Shaping a minibinder for an RCK domain

The surface covered by the binder was a mostly helical face of an RCK N-terminal domain-containing protein from Bacillota. It combined a patch of hydrophobic side chains with polar and charged residues and a short loop.

Target sequence: MFTRNQLRNQKVLVAGCGRFGACLAAALSEAGYDILVIDKQKSAFRRLSDSFQGFEIEGDAADVNVLEACDISHCNIVLVATDNDNTNCMIAQIAATIYHIEQVYIRLNDPDKEKLLEQTSIRAIYPARLSVQEFEQISHIALKGAAVL

Starting binder, 93 residues: MLAQEKSIKKANPLTYDEIMEYAEKDPNKYLVLVDEDGNPLDLPIDEEFRKERVKQLKSAIKALGIEKPPKVKLILAILYLQSIILDAYDKNA

Structure prediction before any mutation:
């Protein structure tokens, strides 16, 4: 767990301002991180909560010029949460292997896409798997997949 | 299976010029993807998507300049080309 001094001036780039990306960006902003959020559609930024105090960048995160404009090389954390798993994998691999970002996180809807991240330090978040785990918790129905994972 | 090593029969070593030729002309030749019987899959490529990814790649190379090592340029080209092919896979799965 980091102290508040270690979190000061930490920069987070969030690629994708859908519901997951917007929620996470708002929560990180409230926790004291310096946030930049990228989305191709300016209208997506309406999902950001009133507590969000970061920057909004309209652009395609698959475009390196957009990443350069966001000063990605000086970001501490990159979270990739667009709607497309393949695009997410590509952006995350650019962040990790081209820009050498040590903390790269990605949303993956399809767990089979994890193979694209082998031999990388990229960490994946699986919303569908987490939702099944929540269903098991609240329903008290034990499912094999959730117990093994 | 889609990302497995046997799916990339023309893999290593490849040059940047070869990757660009595939990305601009025929992405299916980079990944010689095969069905269960070993027959090549010829996936319909979304040409608008391919053109956008090639444009982004060329723009990325310009943005990163010549101070980047040739390996960085090759890795970037591979990532963009794979994105084109994987898009075709998802649309035809």
């Amino acid at each position: 767990m980091f102290t508040r001094n270690q979190l000061r001036n930490q920069k987070v780039l969030v690629a994708g301002c859908g519901r997951f990306g917007a929620c996470l960006a708002a929560a990180l902003s409230e926790a004291g991180y310096d946030i930049l959020v990228i989305d191709k559609q300016k209208s997506a930024f309406r999902r950001l909560s009133d507590s969000f105090q970061g920057f909004e960048i309209e652009g395609d995160a698959a475009d390196v010029n957009v990443l350069e404009a966001c000063d990605i090389s000086h970001c501490n954390i990159v979270l990739v949460a667009t709607d497309n798993d393949n695009t997410n994998c590509m952006i995350a691999q650019i962040a990790a292997t081209i820009y050498h970002i040590e903390q790269v996180y990605i949303r993956l809807n399809d767990p089979d896409k994890e193979k694209l991240l082998e031999q990388t330090s990229i960490r994946a978040i699986y919303p569908a798997r987490l939702s099944v785990q929540e269903f098991e918790q609240i329903s008290h129905i034990a499912l094999k997949g959730a117990a093994v994972l | 299976m889609l990302a497995q090593e046997k799916s990339i029969k023309k893999a290593n070593p490849l040059t940047y010029d070869e990757i660009m030729e595939y990305a601009e002309k025929d992405p299916n030749k980079y990944l010689v993807l095969v069905d269960e019987d070993g027959n090549p899959l010829d996936l319909p490529i979304d040409e608008e998507f391919r053109k956008e990814r090639v444009k982004q790649l060329k723009s990325a190379i310009k943005a990163l300049g010549i101070e980047k090592p040739p390996k960085v340029k090759l890795i970037l080209a591979i990532l963009y080309l794979q994105s084109i092919i994987l898009d075709a896979y998802d649309k035809n799965a």

All structures and binding effects described here were inferred by computation, not observed in experiments. Each variant was built on, and compared with, the best design up to that point, called the parent sequence.

The first variant swapped Y to F at position 16 and L to K at position 79. It was predicted to bind far less tightly than the parent sequence, with no reliable pose. Binder Y16 had no lasting target contact, whereas L79, in helix 4, lay against target Q93 and I94. Burying a charge there was the likelier problem, although the swaps were not separated.

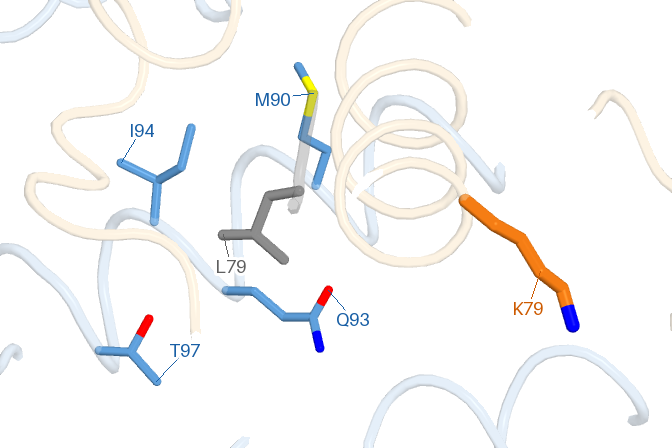
L to K at position 79 near target M90, Q93, I94 and T97, with the binders superimposed, the old side chain gray, the new one orange and the target blue. Dashes in these pictures mark polar contacts in a single prediction; the description keeps to bonds found in a majority of the models.

Swapping Q to W at position 4 and L to V at position 41 was computed to be favorable for binding, and both swaps were carried forward. Neither position, in binder helix 1 and a loop respectively, held a steady target contact before or after, so the contacts did not explain the gain.

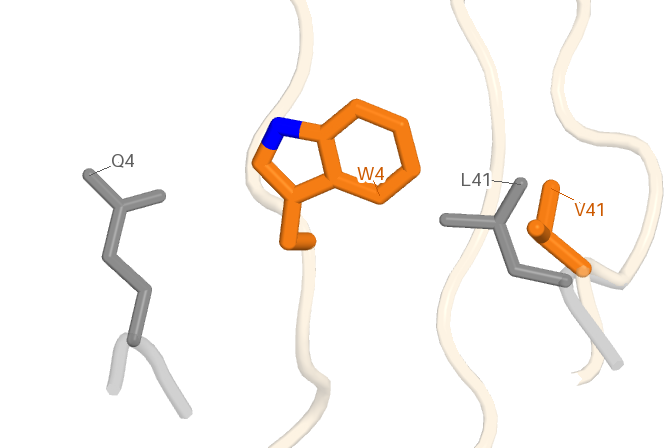
Q to W at position 4 and L to V at position 41, superimposed, with no target residue close enough to draw.

The variant with L to A at position 64 and D to P at position 87 lost much of its predicted affinity and could not be placed with confidence. Binder L64, in helix 3, had rested on target V64 and Y99, while binder D87 only grazed target N86. Alanine offers less hydrophobic surface and proline could have disrupted helix 4, so either might have been responsible.

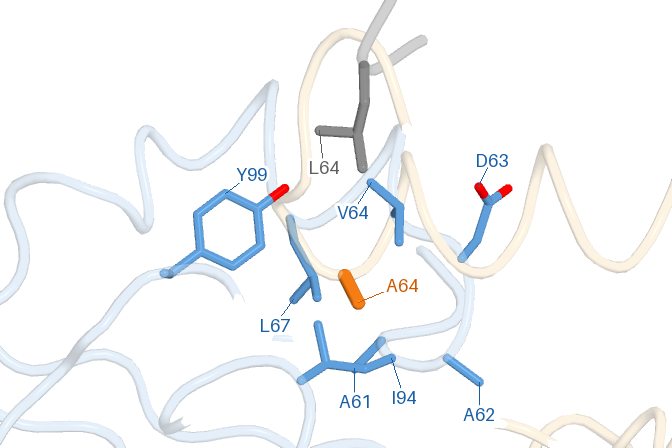
L to A at position 64, superimposed, near target residues including V64, I94 and Y99.

With Q to L at position 56 and Y to L at position 80, the binder was modelled as binding far more weakly than the parent sequence, and no dependable pose emerged. Binder Q56 had hydrogen-bonded to target D60 and touched A62. Binder Y80 had hydrogen-bonded to the backbone of target A62 while lying against M90 and I94. Leucine side chains can make neither bond, which plausibly cost the binder its hold on the target loop.

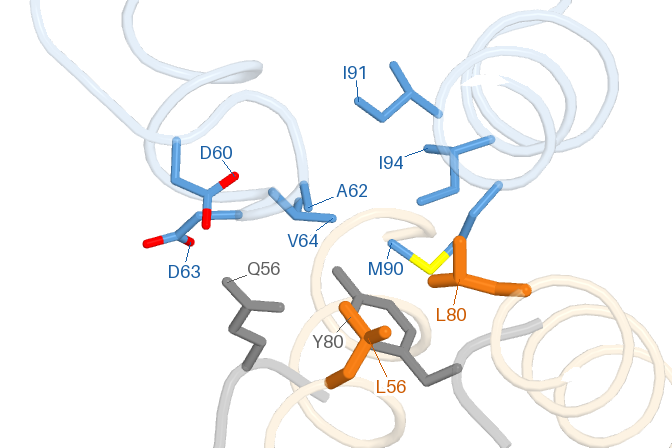
Q to L at position 56 and Y to L at position 80, superimposed, near target D60, A62, M90 and I94.

Once the binder acquired P to K at position 13, the complex was expected to be more stable, and this became the parent sequence. Neither residue made a steady target contact from this spot in helix 1. Elsewhere, however, binder L2 and W4 settled against target D112, and W4 also met K113, while binder L86 lost a backbone hydrogen bond to target N86. Removing a proline may have let helix 1 present its N-terminal end more effectively.

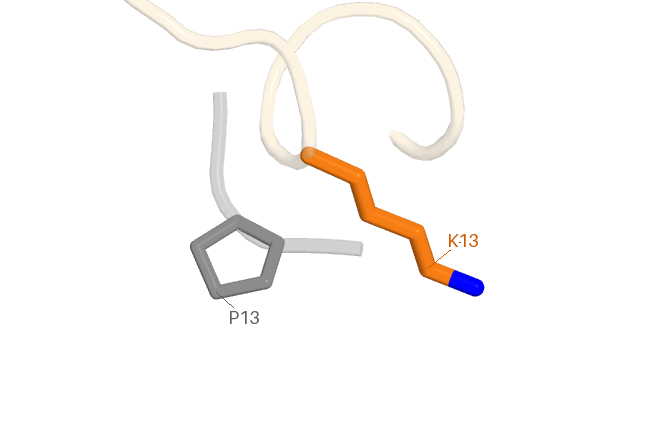
P to K at position 13, superimposed, with no target residue close enough to draw.

In comparison to the parent sequence, the binder carrying S to W at position 59 showed a large predicted loss of affinity. The small serine in helix 3 had hydrogen-bonded to target N65; tryptophan leaned on target V64 instead. Binder I75 gained a contact with target T97, but L2 and W4 lost theirs with target D112 and K113. The bulky ring probably shifted the binder as well as costing a polar bond.

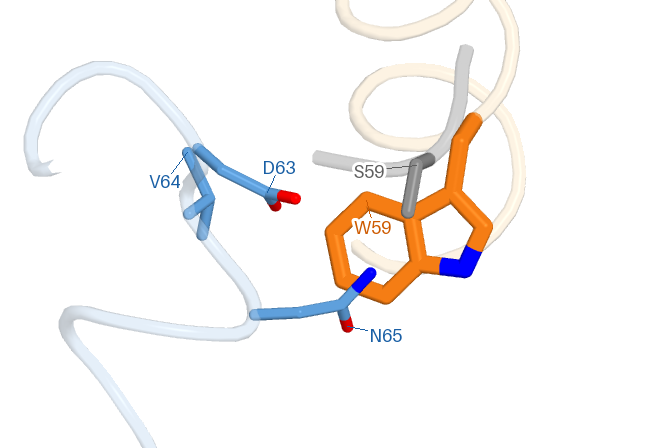
S to W at position 59 beside target D63, V64 and N65.

Taken alone, D to R at position 90 gave a variant expected to bind far less tightly, with no credible pose. Binder D90, in helix 4, had formed a hydrogen bond with target N86 and a salt bridge with target K113. Arginine would put a long, positively charged side chain near that lysine, probably turning attraction into repulsion.

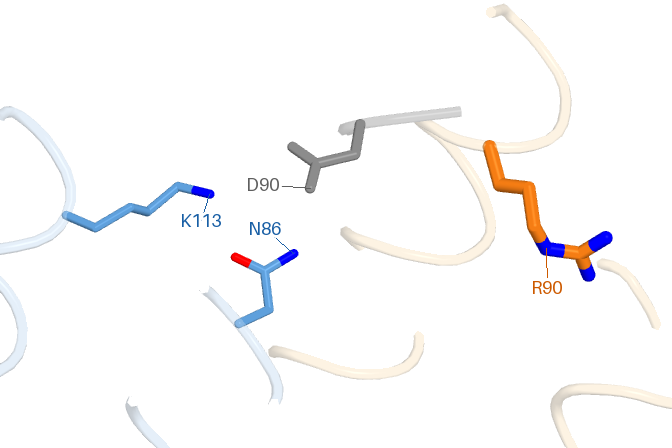
D to R at position 90, superimposed, near target N86 and K113.

Swapping L to Q at position 79 was computed to be unfavorable for binding. Glutamine kept the contact with target Q93 but lost the one with I94, and binder L64 came away from target Y99. Together with the earlier lysine variant, this suggested that position 79 needed a nonpolar side chain to cover target I94.

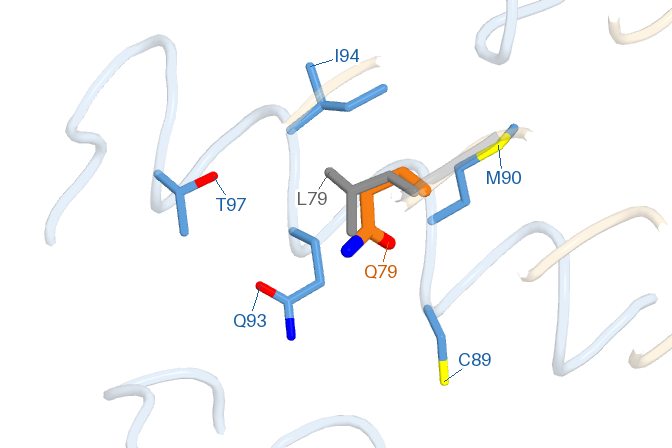
L to Q at position 79 beside target M90, Q93, I94 and T97.

The variant with R to S at position 53 suffered a large drop in predicted affinity, and its placement was uncertain. From helix 3, the arginine had hydrogen-bonded to target T87 and lain against M90, uses that suit its polar tip and long aliphatic stem. Serine was presumably too short for either job.

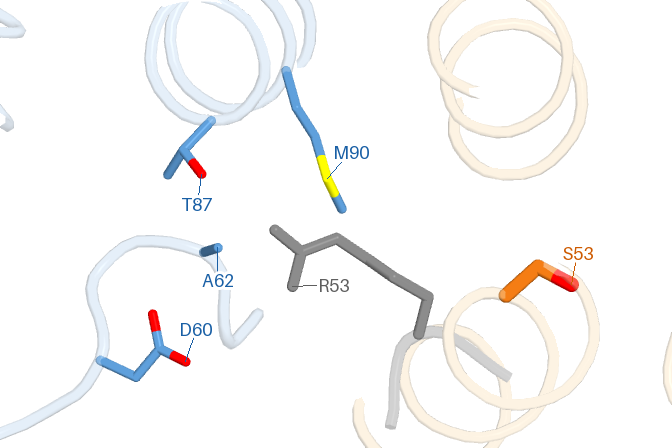
R to S at position 53 near target D60, A62, T87 and M90.

A variant combining E to L at position 5 with D to P at position 26 was predicted to bind more strongly, and it became the parent sequence. Binder position 5 touched target K115 both before and after, while position 26, in a loop, had no persistent target contact. Leucine may have suited the aliphatic part of the lysine, or proline may have stiffened the loop, but neither swap could be credited alone.

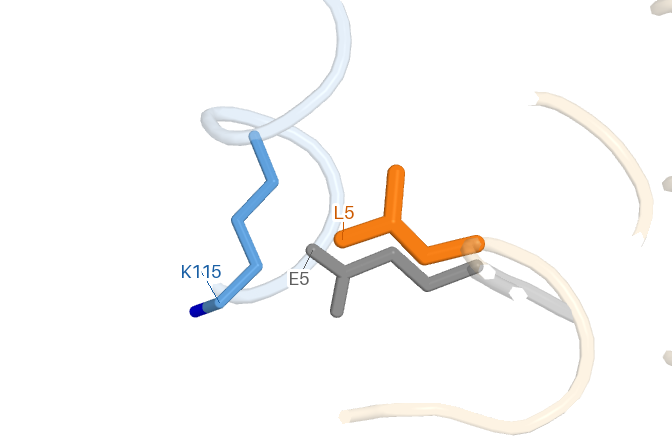
E to L at position 5 beside target K115.

With Y to R at position 80, the modelled complex was far less stable. Arginine still touched target M90 but lost both I94 and the hydrogen bond to the A62 backbone. Binder L76 and S83 picked up contacts, yet binder R53 lost its hold on target T87 and M90. A positive charge in place of the aromatic ring seemed to unsettle the neighboring interface too.

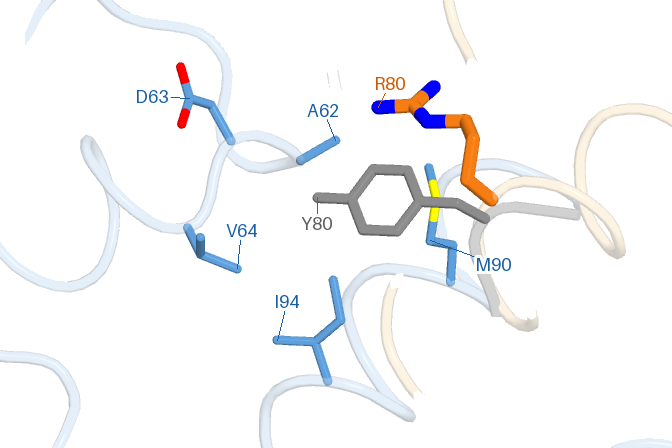
Y to R at position 80 among target A62, V64, M90 and I94.

The binder carrying L to F at position 64 showed essentially no change in predicted affinity, so the parent sequence stayed. The leucine had touched only target V64 in this parent, and phenylalanine also reached I98 and Y99. The site evidently had room for a larger hydrophobic group, but the added contacts brought no clear benefit.

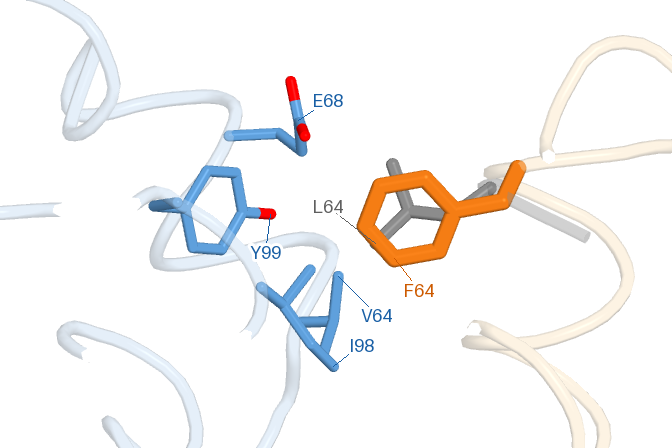
L to F at position 64 beside target V64, E68, I98 and Y99.

On its own, I to L at position 75 was expected to leave binding about as tight as before, and it was not kept. Both side chains lay against target I98 from helix 4, and leucine added T97. Their similar size and hydrophobicity probably made them interchangeable here.

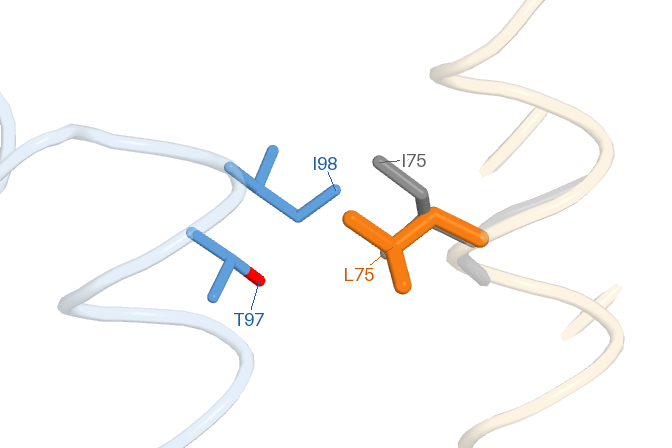
I to L at position 75 beside target T97 and I98.

Pairing Q to Y at position 56 with Y to V at position 80 was unfavorable for predicted binding. Binder Y56 preserved the hydrogen bond to target D60 and spread over D60, A62 and D63. Binder V80, however, only brushed target M90, losing I94 and the A62 backbone bond, while binder L76 gained a contact with target I94 and L64 with target E68. The valine was the likelier cause, since every variant lacking Y80 had fared worse, although this pair was not separated.

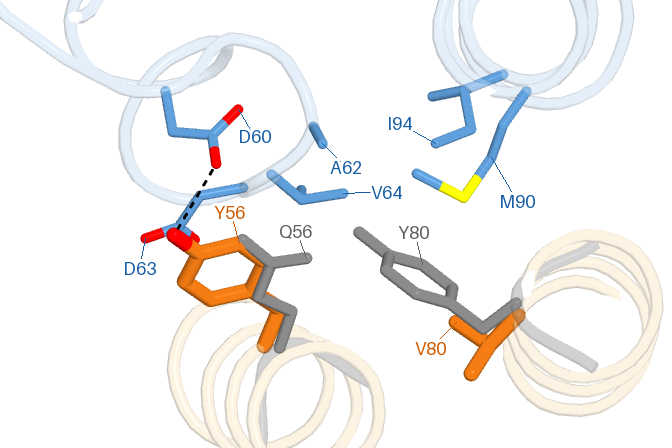
Q to Y at position 56 and Y to V at position 80 near target D60, A62, M90 and I94.

The variant with L to V at position 5 and D to E at position 90 roughly kept its predicted affinity and was not adopted. Valine still touched target K115. Glutamate hydrogen-bonded to target N84 and N86 but lacked the salt bridge with K113. That bridge therefore appeared replaceable, at least in this pair, and the earlier arginine had probably done more harm than simply removing it.

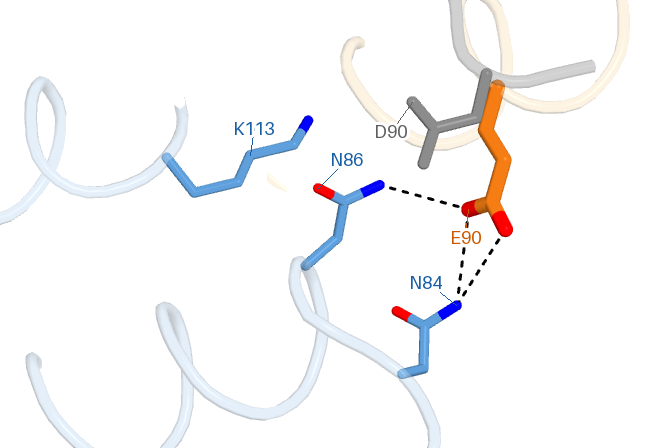
D to E at position 90 beside target N84, N86 and K113.

With L to T at position 86, the binder was computed to bind about as strongly as the parent sequence, which was retained. Threonine stayed against target N86 and restored a backbone hydrogen bond to it. This helix 4 position apparently did not need a large hydrophobic side chain.

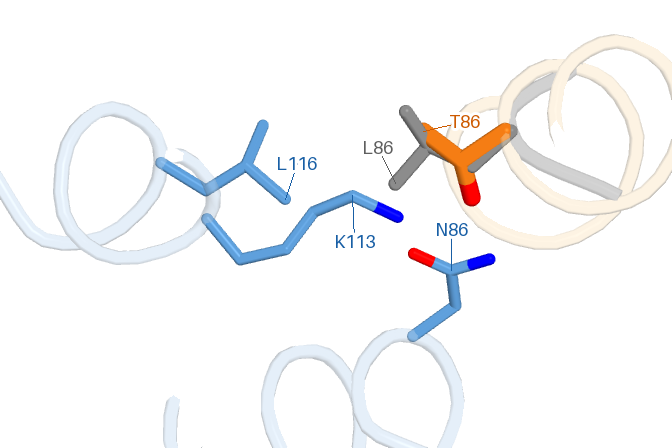
L to T at position 86 beside target N86, K113 and L116.

The best design thus carried Q to W at position 4, E to L at position 5, P to K at position 13, D to P at position 26 and L to V at position 41. It was predicted to bind far better than the starting binder, with a confidently modelled interface.

Final binder: MLAWLKSIKKANKLTYDEIMEYAEKPPNKYLVLVDEDGNPVDLPIDEEFRKERVKQLKSAIKALGIEKPPKVKLILAILYLQSIILDAYDKNA

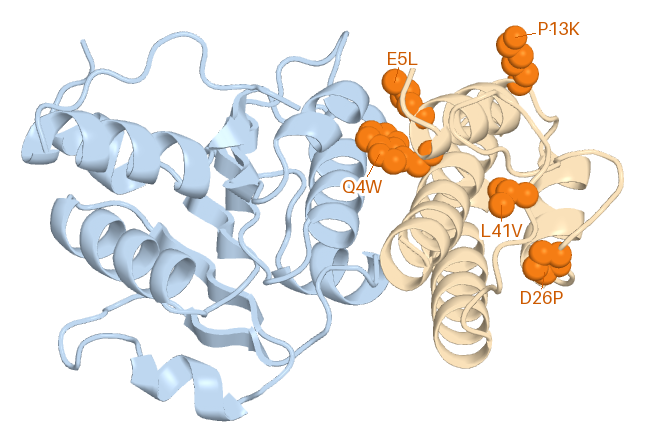
The final complex, with the target pale blue, the binder pale orange and side chains that differ from the start as orange spheres.

The predictions favored a hydrophobic center held by specific polar bonds. On the binder, that meant leucine at 79 against target I94, tyrosine at 80 linking target M90 and I94 to the A62 backbone, and sizeable nonpolar residues at 64 and 75 against target V64 and I98. Around these, they favored arginine at 53 for target T87 and M90, a small polar residue at 59 for target N65, probably a hydrogen-bond donor at 56 for target D60, and an acidic residue at 90 near target N86. The best design also laid its hydrophobic L2, W4, L5 and I8 across target D112, K113, K115 and L116, with no proline at binder position 13. The predictions argued against polar or charged residues at binder position 79, bulk at 59, a short side chain at 53, positive charge at 90 and replacing Y80.